Mutating a nanobody against RsfS

The target is the bacterial ribosomal silencing factor RsfS: MEARKKALLAARLAEERKAEDVVVLDMRKVANFCDYFVICSAASQRRAAAIAELIEETFDQHGLVLKSVEGKREGVWILLDYSDIVIHIFFKDVRDYYSLDRLWADAKKVNVRGSRKTTPVTP

The binder starts as this nanobody, numbered sequentially along its chain: QLQLVESGGGLVQAGGSMRLSCAASGTIANRAIGWHRQAPGKQRELVAKILKSLGNYDDSVKGRFTISRDNTKNTVYLQMNSLKVEDTAVYYCAAWDTERGEFAYWGQGTQVTVSS

This is the structural model for those sequences.
Amino acid sequence: MEARKKALLAARLAEERKAEDVVVLDMRKVANFCDYFVICSAASQRRAAAIAELIEETFDQHGLVLKSVEGKREGVWILLDYSDIVIHIFFKDVRDYYSLDRLWADAKKVNVRGSRKTTPVTP
Amino acid sequence: QLQLVESGGGLVQAGGSMRLSCAASGTIANRAIGWHRQAPGKQRELVAKILKSLGNYDDSVKGRFTISRDNTKNTVYLQMNSLKVEDTAVYYCAAWDTERGEFAYWGQGTQVTVSS
Repeated sequence: MEARKKALLAARLAEERKAEDVVVLDMRKVANFCDYFVICSAASQRRAAAIAELIEETFDQHGLVLKSVEGKREGVWILLDYSDIVIHIFFKDVRDYYSLDRLWADAKKVNVRGSRKTTPVTP
Repeated sequence: QLQLVESGGGLVQAGGSMRLSCAASGTIANRAIGWHRQAPGKQRELVAKILKSLGNYDDSVKGRFTISRDNTKNTVYLQMNSLKVEDTAVYYCAAWDTERGEFAYWGQGTQVTVSS
């Protein structure tokens, strides 16, 4: 599966699990460890873990190999490393504090057309 | 307040290897840490940064330098292989200050000198 398609699948799964503020970043011109970031927020630390579990289960069914996982136990900032994409799931209270968008400000946003199941809100 | 201390610098011959350490006074598990260098008469430049397990490198050191971290020791490492004379510089580590959107908490630096 192409890296962009993996990133968009992860974004859709996050939205289905009630993630907020889902962003996909094209990292190819700004980083040498992956092609895309998927970044989202969760309303609680437990929900962050549930989003991670859905993504892991679905990607496992597609034969996608998880290289590493960090932060899943705490649910504050979960990182799922699938090599060509990296998925970041934040407890919403800390999303802006870690400012990944500012650390990687030169990355272009990928158009994500997912429908949210709730009214649009800022995270 | 977070404090960073570099160590491991010294004199090495071209083609050699050296490992730098950046020890933090507190947890850095969720902070981006950057290794920077400043050669004489040049501006300080970022050579590598790490966020969690994700390392990123300037093109001038890609394939030769490896950044890593050990969160149990609150330490970030820079393994430098195939060293060149142009790698001679004072090396600094700094942590990303999320409120300012810049690297901060600079250490005092450690001198790396690569001789031909």

Every structure and change in binding described here is a computer prediction, not a measurement.

We begin with R100L. Arg100, in the binder's CDR3 loop, makes a hydrogen bond through its backbone to the target's Arg102. Should R100L be made, recognition of the target is predicted to continue about unaltered. Leucine keeps the same bond, probably because a main-chain contact asks little of the side chain. The starting design remains the parent, the design on which the next mutation is made.

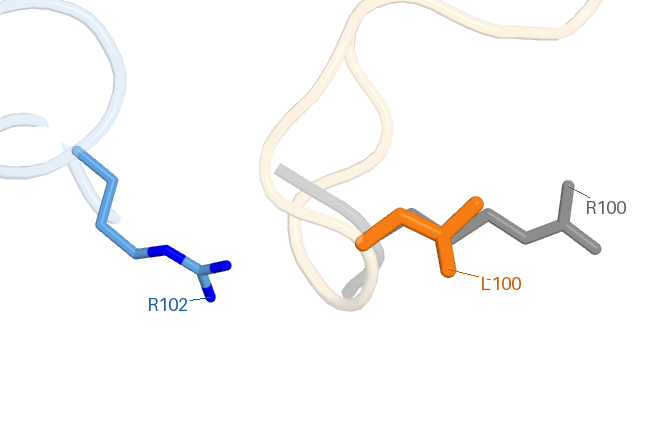
R100L beside target Arg102, with the old side chain in gray, the new one in orange and the target in blue. These views use one predicted model apiece and draw its polar contacts as dashes; the discussion ignores those that don't recur across predictions.

Round two is L51F, in CDR2, where the binder's Leu51 rests against the target's Trp77. Under the L51F variant, interaction with the target is expected to be disfavoured. The complex cannot be modelled with confidence, so there are no new contacts to read. One possibility is that the rigid phenyl ring is too bulky for the space leucine occupies. The parent keeps Leu51.

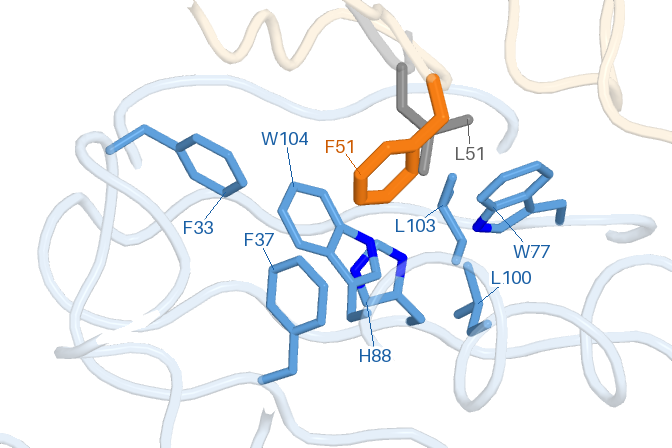
L51F among target Phe33, Phe37, Trp77, His88, Leu100, Leu103 and Trp104.

Round three tries W96F in CDR3. The binder's Trp96 lies against the target's Leu103. Introducing W96F is predicted to leave binding essentially intact. Phenylalanine touches both Leu103 and Arg102 of the target, and the backbone of binder Glu99 gains a hydrogen bond to that arginine. A smaller aromatic ring seems able to do the same job, but it brings no advantage and is not carried forward.

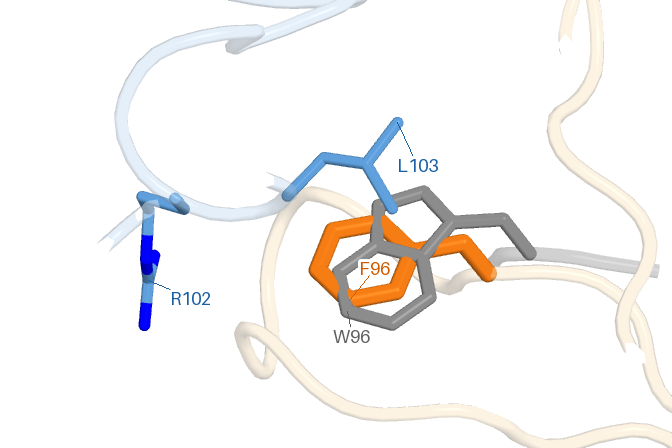
W96F with target Arg102 and Leu103.

In round four the mutation is K52R. Lys52, in the binder's CDR2, lies along the target's Glu70, Trp77 and Leu79. Should this exchange be made, recognition is predicted to improve. Arginine keeps those neighbours and adds a salt bridge to Glu70 and a hydrogen bond to the backbone of Trp77, although binder Thr98 loses its packing against target Tyr97. Both side chains are positive, so the gain probably comes from geometry: arginine's flat guanidinium group reaches farther and can donate hydrogen bonds in several directions. The K52R design becomes the parent.

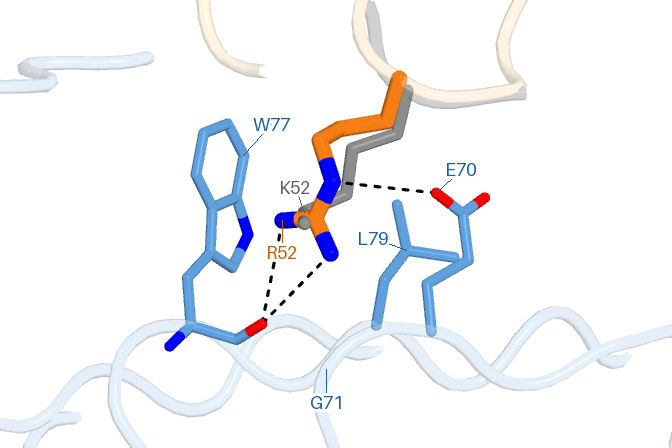
K52R with target Glu70, Gly71, Trp77 and Leu79.

Round five is E99D, which shortens an acidic CDR3 residue that only grazes the target's Arg102. Under this variant, the modelled interaction is largely unaffected. Aspartate is just as marginal a contact, which may be why the length matters little. The backbone hydrogen bond from binder Ser53 to target Glu70 disappears without evident cost. The parent is unchanged.

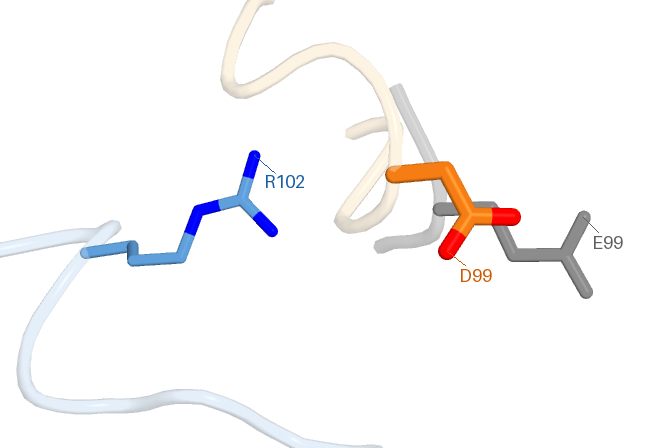
E99D near target Arg102.

Round six makes R52L. The binder's Arg52 lies over target Leu79, pairs with Glu70 and bonds to the backbone of Trp77. Introducing leucine is predicted to lower binding sharply. No reliable arrangement of the complex emerges. Leucine is shorter and its side chain can form neither polar link, so we may infer that hydrophobic bulk alone does not serve here. Arg52 stays.

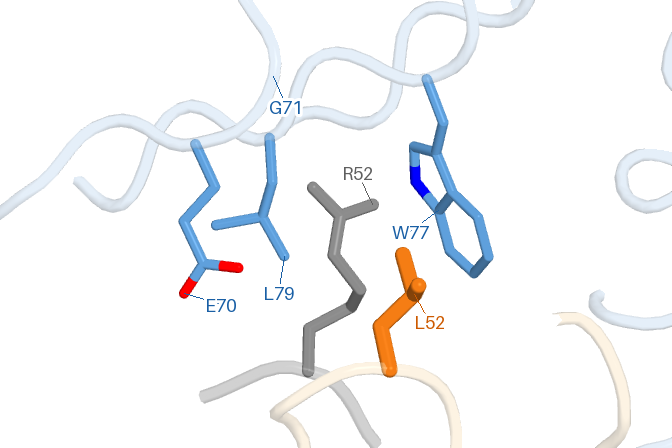
R52L beside target Glu70, Gly71, Trp77 and Leu79.

Round seven turns to T98W in CDR3. In the parent, Thr98 offers a backbone hydrogen bond to the target's Arg102. Should T98W be made, recognition is expected to improve greatly. The tryptophan no longer shows that bond, but it nestles against the target's Trp77, Tyr97, Tyr98, Leu100 and Leu103, and binder Glu99 now meets Tyr97 as well. The likely reason is that the broad indole ring covers an aromatic and aliphatic patch that threonine is too small to span, shielding it from water. T98W joins K52R in the parent.

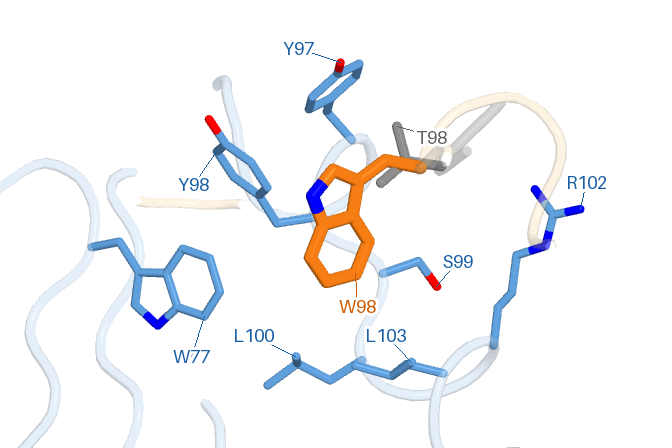
T98W with target Trp77, Tyr97, Tyr98, Leu100, Arg102 and Leu103.

Round eight is N56R. The binder's Asn56, in CDR2, touches target Ala31, Phe33 and Trp104 and hydrogen bonds to the backbone of Asn32. Under the N56R variant, interaction is predicted to be strongly disfavoured. Arginine retains only the contact with Phe33. Binder Tyr57 also loses its bond to Asn32, and binder Trp96 loses the contact it has in this parent with target Arg102. A compact amide apparently fits close against this target loop, where a long, charged chain cannot. The mutation is dropped.

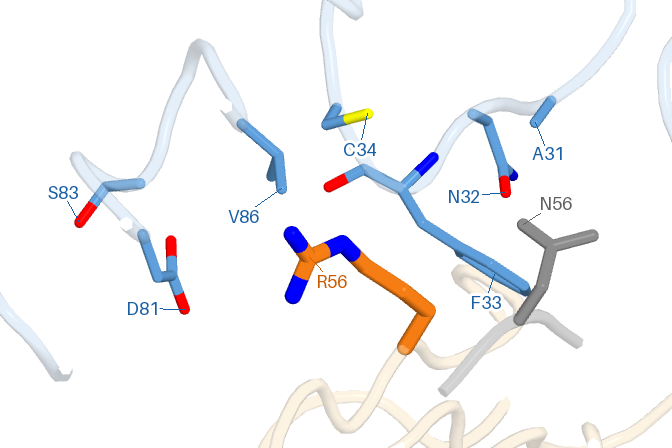
N56R with target Ala31, Asn32, Phe33, Asp81 and Val86.

Round nine tries W98M, at the binder tryptophan that spans target Trp77, Tyr97, Tyr98, Leu100 and Leu103. Introducing methionine lowers predicted binding by a wide margin. It still touches the tyrosines and makes a backbone hydrogen bond to target Arg102, but it misses Trp77 and the leucines, and binder Glu99 parts from Tyr97. Being nonpolar seems insufficient, since a slim, flexible chain covers less than a fused ring. The parent retains Trp98.

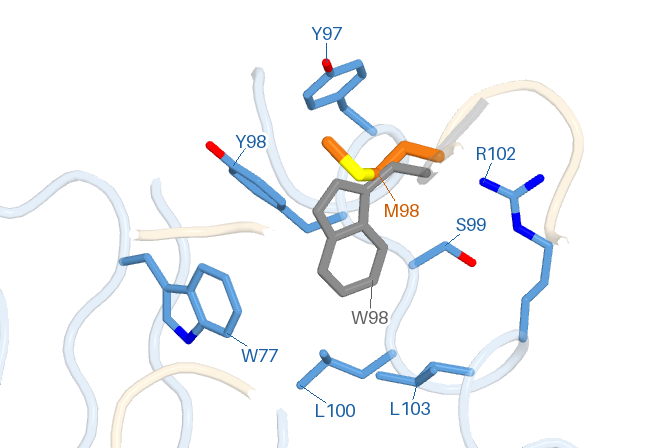
W98M among target Trp77, Tyr97, Tyr98, Leu100, Arg102 and Leu103.

In round ten, R52T puts a small polar residue in place of the binder arginine that engages target Glu70, Trp77 and Leu79. Should it be made, recognition is predicted to deteriorate severely. The binder's placement is too uncertain to interpret. Threonine can form hydrogen bonds, but it is short and neutral. Taken with lysine and leucine, it suggests that this position needs reach and positive charge. The parent stands.

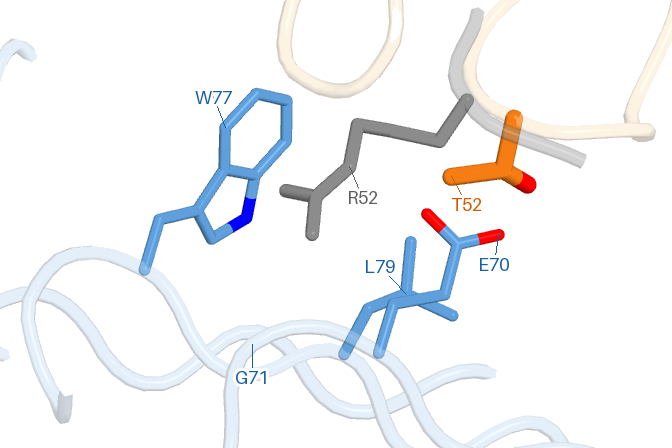
R52T next to target Glu70, Gly71, Trp77 and Leu79.

Round eleven is W96L. The binder's Trp96 now leans on both Arg102 and Leu103 of the target. Under the W96L variant, the computed interaction is heavily disfavoured. Leucine reaches only Leu103, while binder Ala32 loses target Leu103 and binder Asn56 loses target Trp104. Since phenylalanine is tolerated here, albeit in an earlier parent, a flat aromatic face may be what holds this region snugly together. Trp96 is kept.

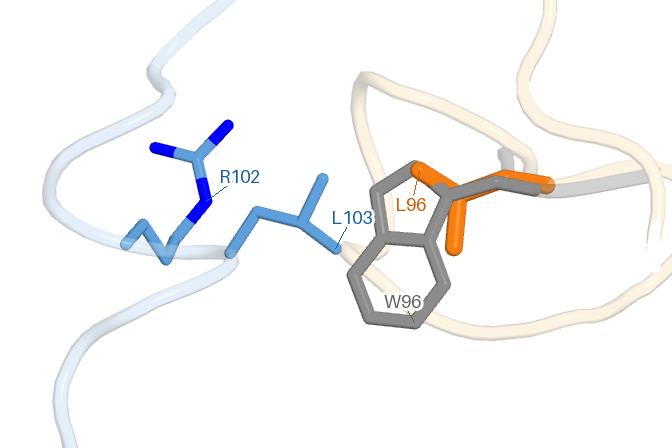
W96L beside target Arg102 and Leu103.

Round twelve makes Y57N in CDR2, where the backbone of binder Tyr57 hydrogen bonds to target Asn32. Introducing Y57N is expected to lower binding. The new asparagine hardly meets Asn32, the binder's framework residue Lys62 loses touch with it, and the backbone bond from binder Glu99 to target Arg102 goes too. A side chain can evidently matter even when the contact is through the backbone, perhaps by holding its loop in position. The parent keeps Tyr57.

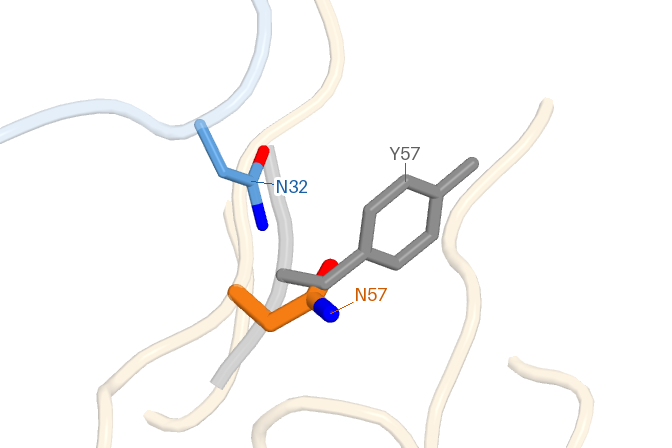
Y57N with target Asn32.

Round thirteen tries S53F. The binder's Ser53, also in CDR2, hydrogen bonds to target Glu70 through both its hydroxyl and its backbone. Should S53F be made, recognition is predicted to deteriorate. Phenylalanine lies against target Glu70, Leu79 and Asp81, but the hydrogen bonds are gone. A nonpolar ring is probably a poor partner for carboxylates, which prefer water or hydrogen bond donors. Ser53 remains.

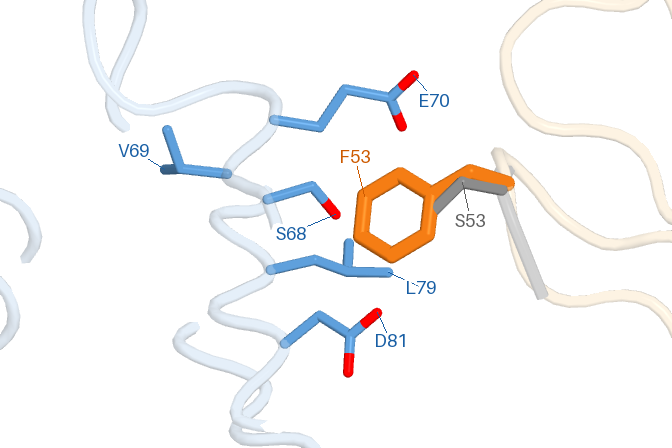
S53F with target Ser68, Val69, Glu70, Leu79 and Asp81.

Round fourteen is A32V, in CDR1, where the binder's Ala32 touches target Leu103. Under this variant, interaction is predicted to be more or less unaffected. Valine meets the same leucine, while binder Trp96 slips off target Arg102. There seems to be room for a slightly larger side chain but nothing to gain from it, so the parent stays as it is.

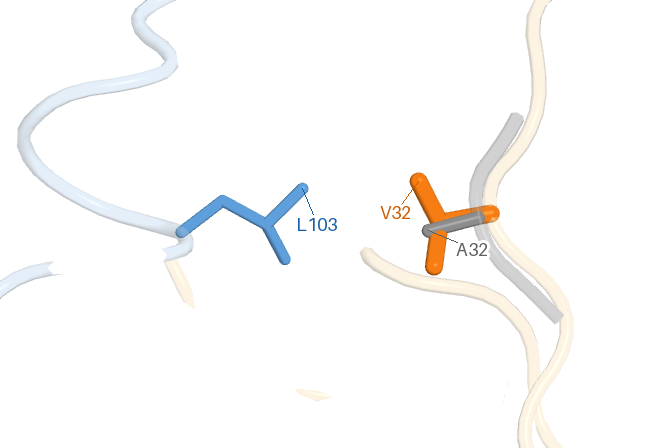
A32V beside target Leu103.

Round fifteen makes W98D, replacing the binder indole that contacts target Trp77, Tyr97, Tyr98, Leu100 and Leu103. Introducing aspartate is predicted to lower binding greatly. Of those neighbours it keeps only Tyr98, and binder Glu99 loses Tyr97. New hydrogen bonds appear, from binder Asp98 and Trp96 to target Ser99 and from the Asp98 backbone to target Arg102. They apparently cannot repay the lost nonpolar coverage, in keeping with threonine and methionine at this position. The mutation is not kept.

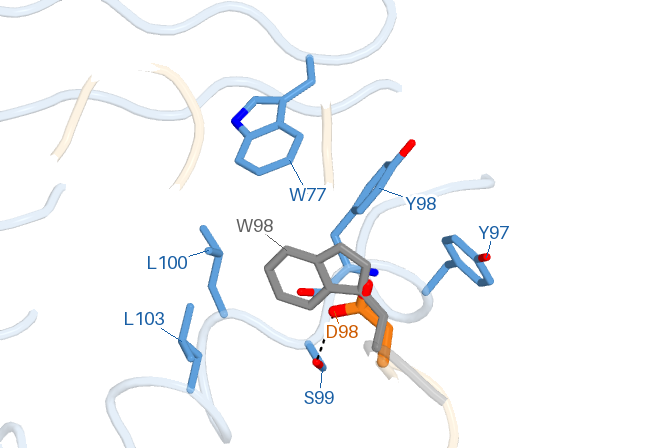
W98D among target Trp77, Tyr97, Tyr98, Ser99, Leu100 and Leu103.

Round sixteen is R100K, at the binder arginine whose backbone bonds to target Arg102. Should R100K be made, recognition is expected to continue much as before. Lysine preserves the bond, and binder Trp98 picks up a contact with target Ser99. Arginine, leucine and lysine fare alike here, which suggests that the side chain contributes little. The parent keeps Arg100.

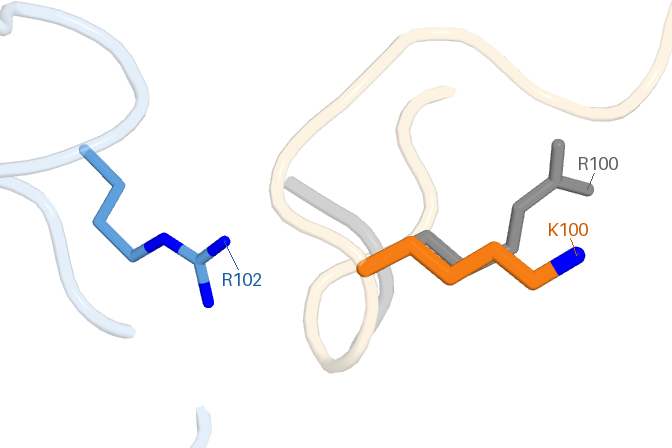
R100K near target Arg102.

The best design overall carries K52R and T98W. Its interface is modelled with confidence, and it is predicted to bind far better than the starting nanobody.

Its sequence is: QLQLVESGGGLVQAGGSMRLSCAASGTIANRAIGWHRQAPGKQRELVAKILRSLGNYDDSVKGRFTISRDNTKNTVYLQMNSLKVEDTAVYYCAAWDWERGEFAYWGQGTQVTVSS

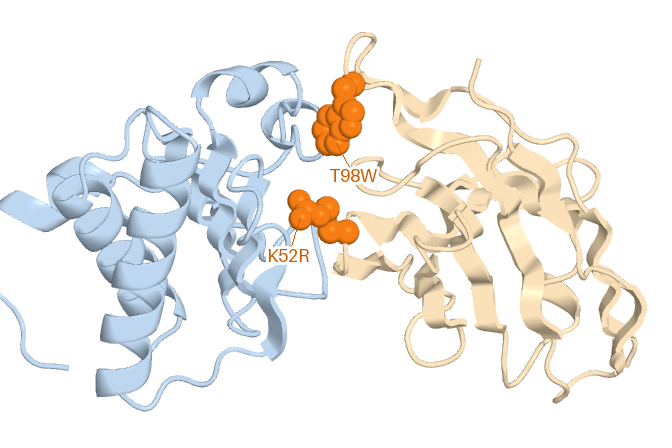
The whole final complex, with the target in pale blue, the binder in pale orange and the side chains changed by K52R and T98W as orange spheres.

Against RsfS, the predictions favour a binder with two anchors of different chemistry. At binder position 98 they favour tryptophan, whose broad ring covers the target's Trp77, Tyr97, Tyr98, Leu100 and Leu103. Threonine, methionine and aspartate all fall far short. At binder position 52 they favour a long, positive side chain, with arginine ahead of lysine, to pair with target Glu70 and reach the backbone of Trp77. Shorter, neutral residues are best avoided there.

Around these anchors, the predictions favour an aromatic ring at binder position 96 against target Arg102 and Leu103, leucine over phenylalanine at 51, and serine over a nonpolar ring at 53, facing target Glu70. Along the target loop from Ala31 to Phe33, they favour keeping the binder's compact Asn56 and its neighbour Tyr57, and avoiding a long, charged residue at 56. Binder positions 32, 99 and 100 accept the mutations tried, with little predicted gain or loss.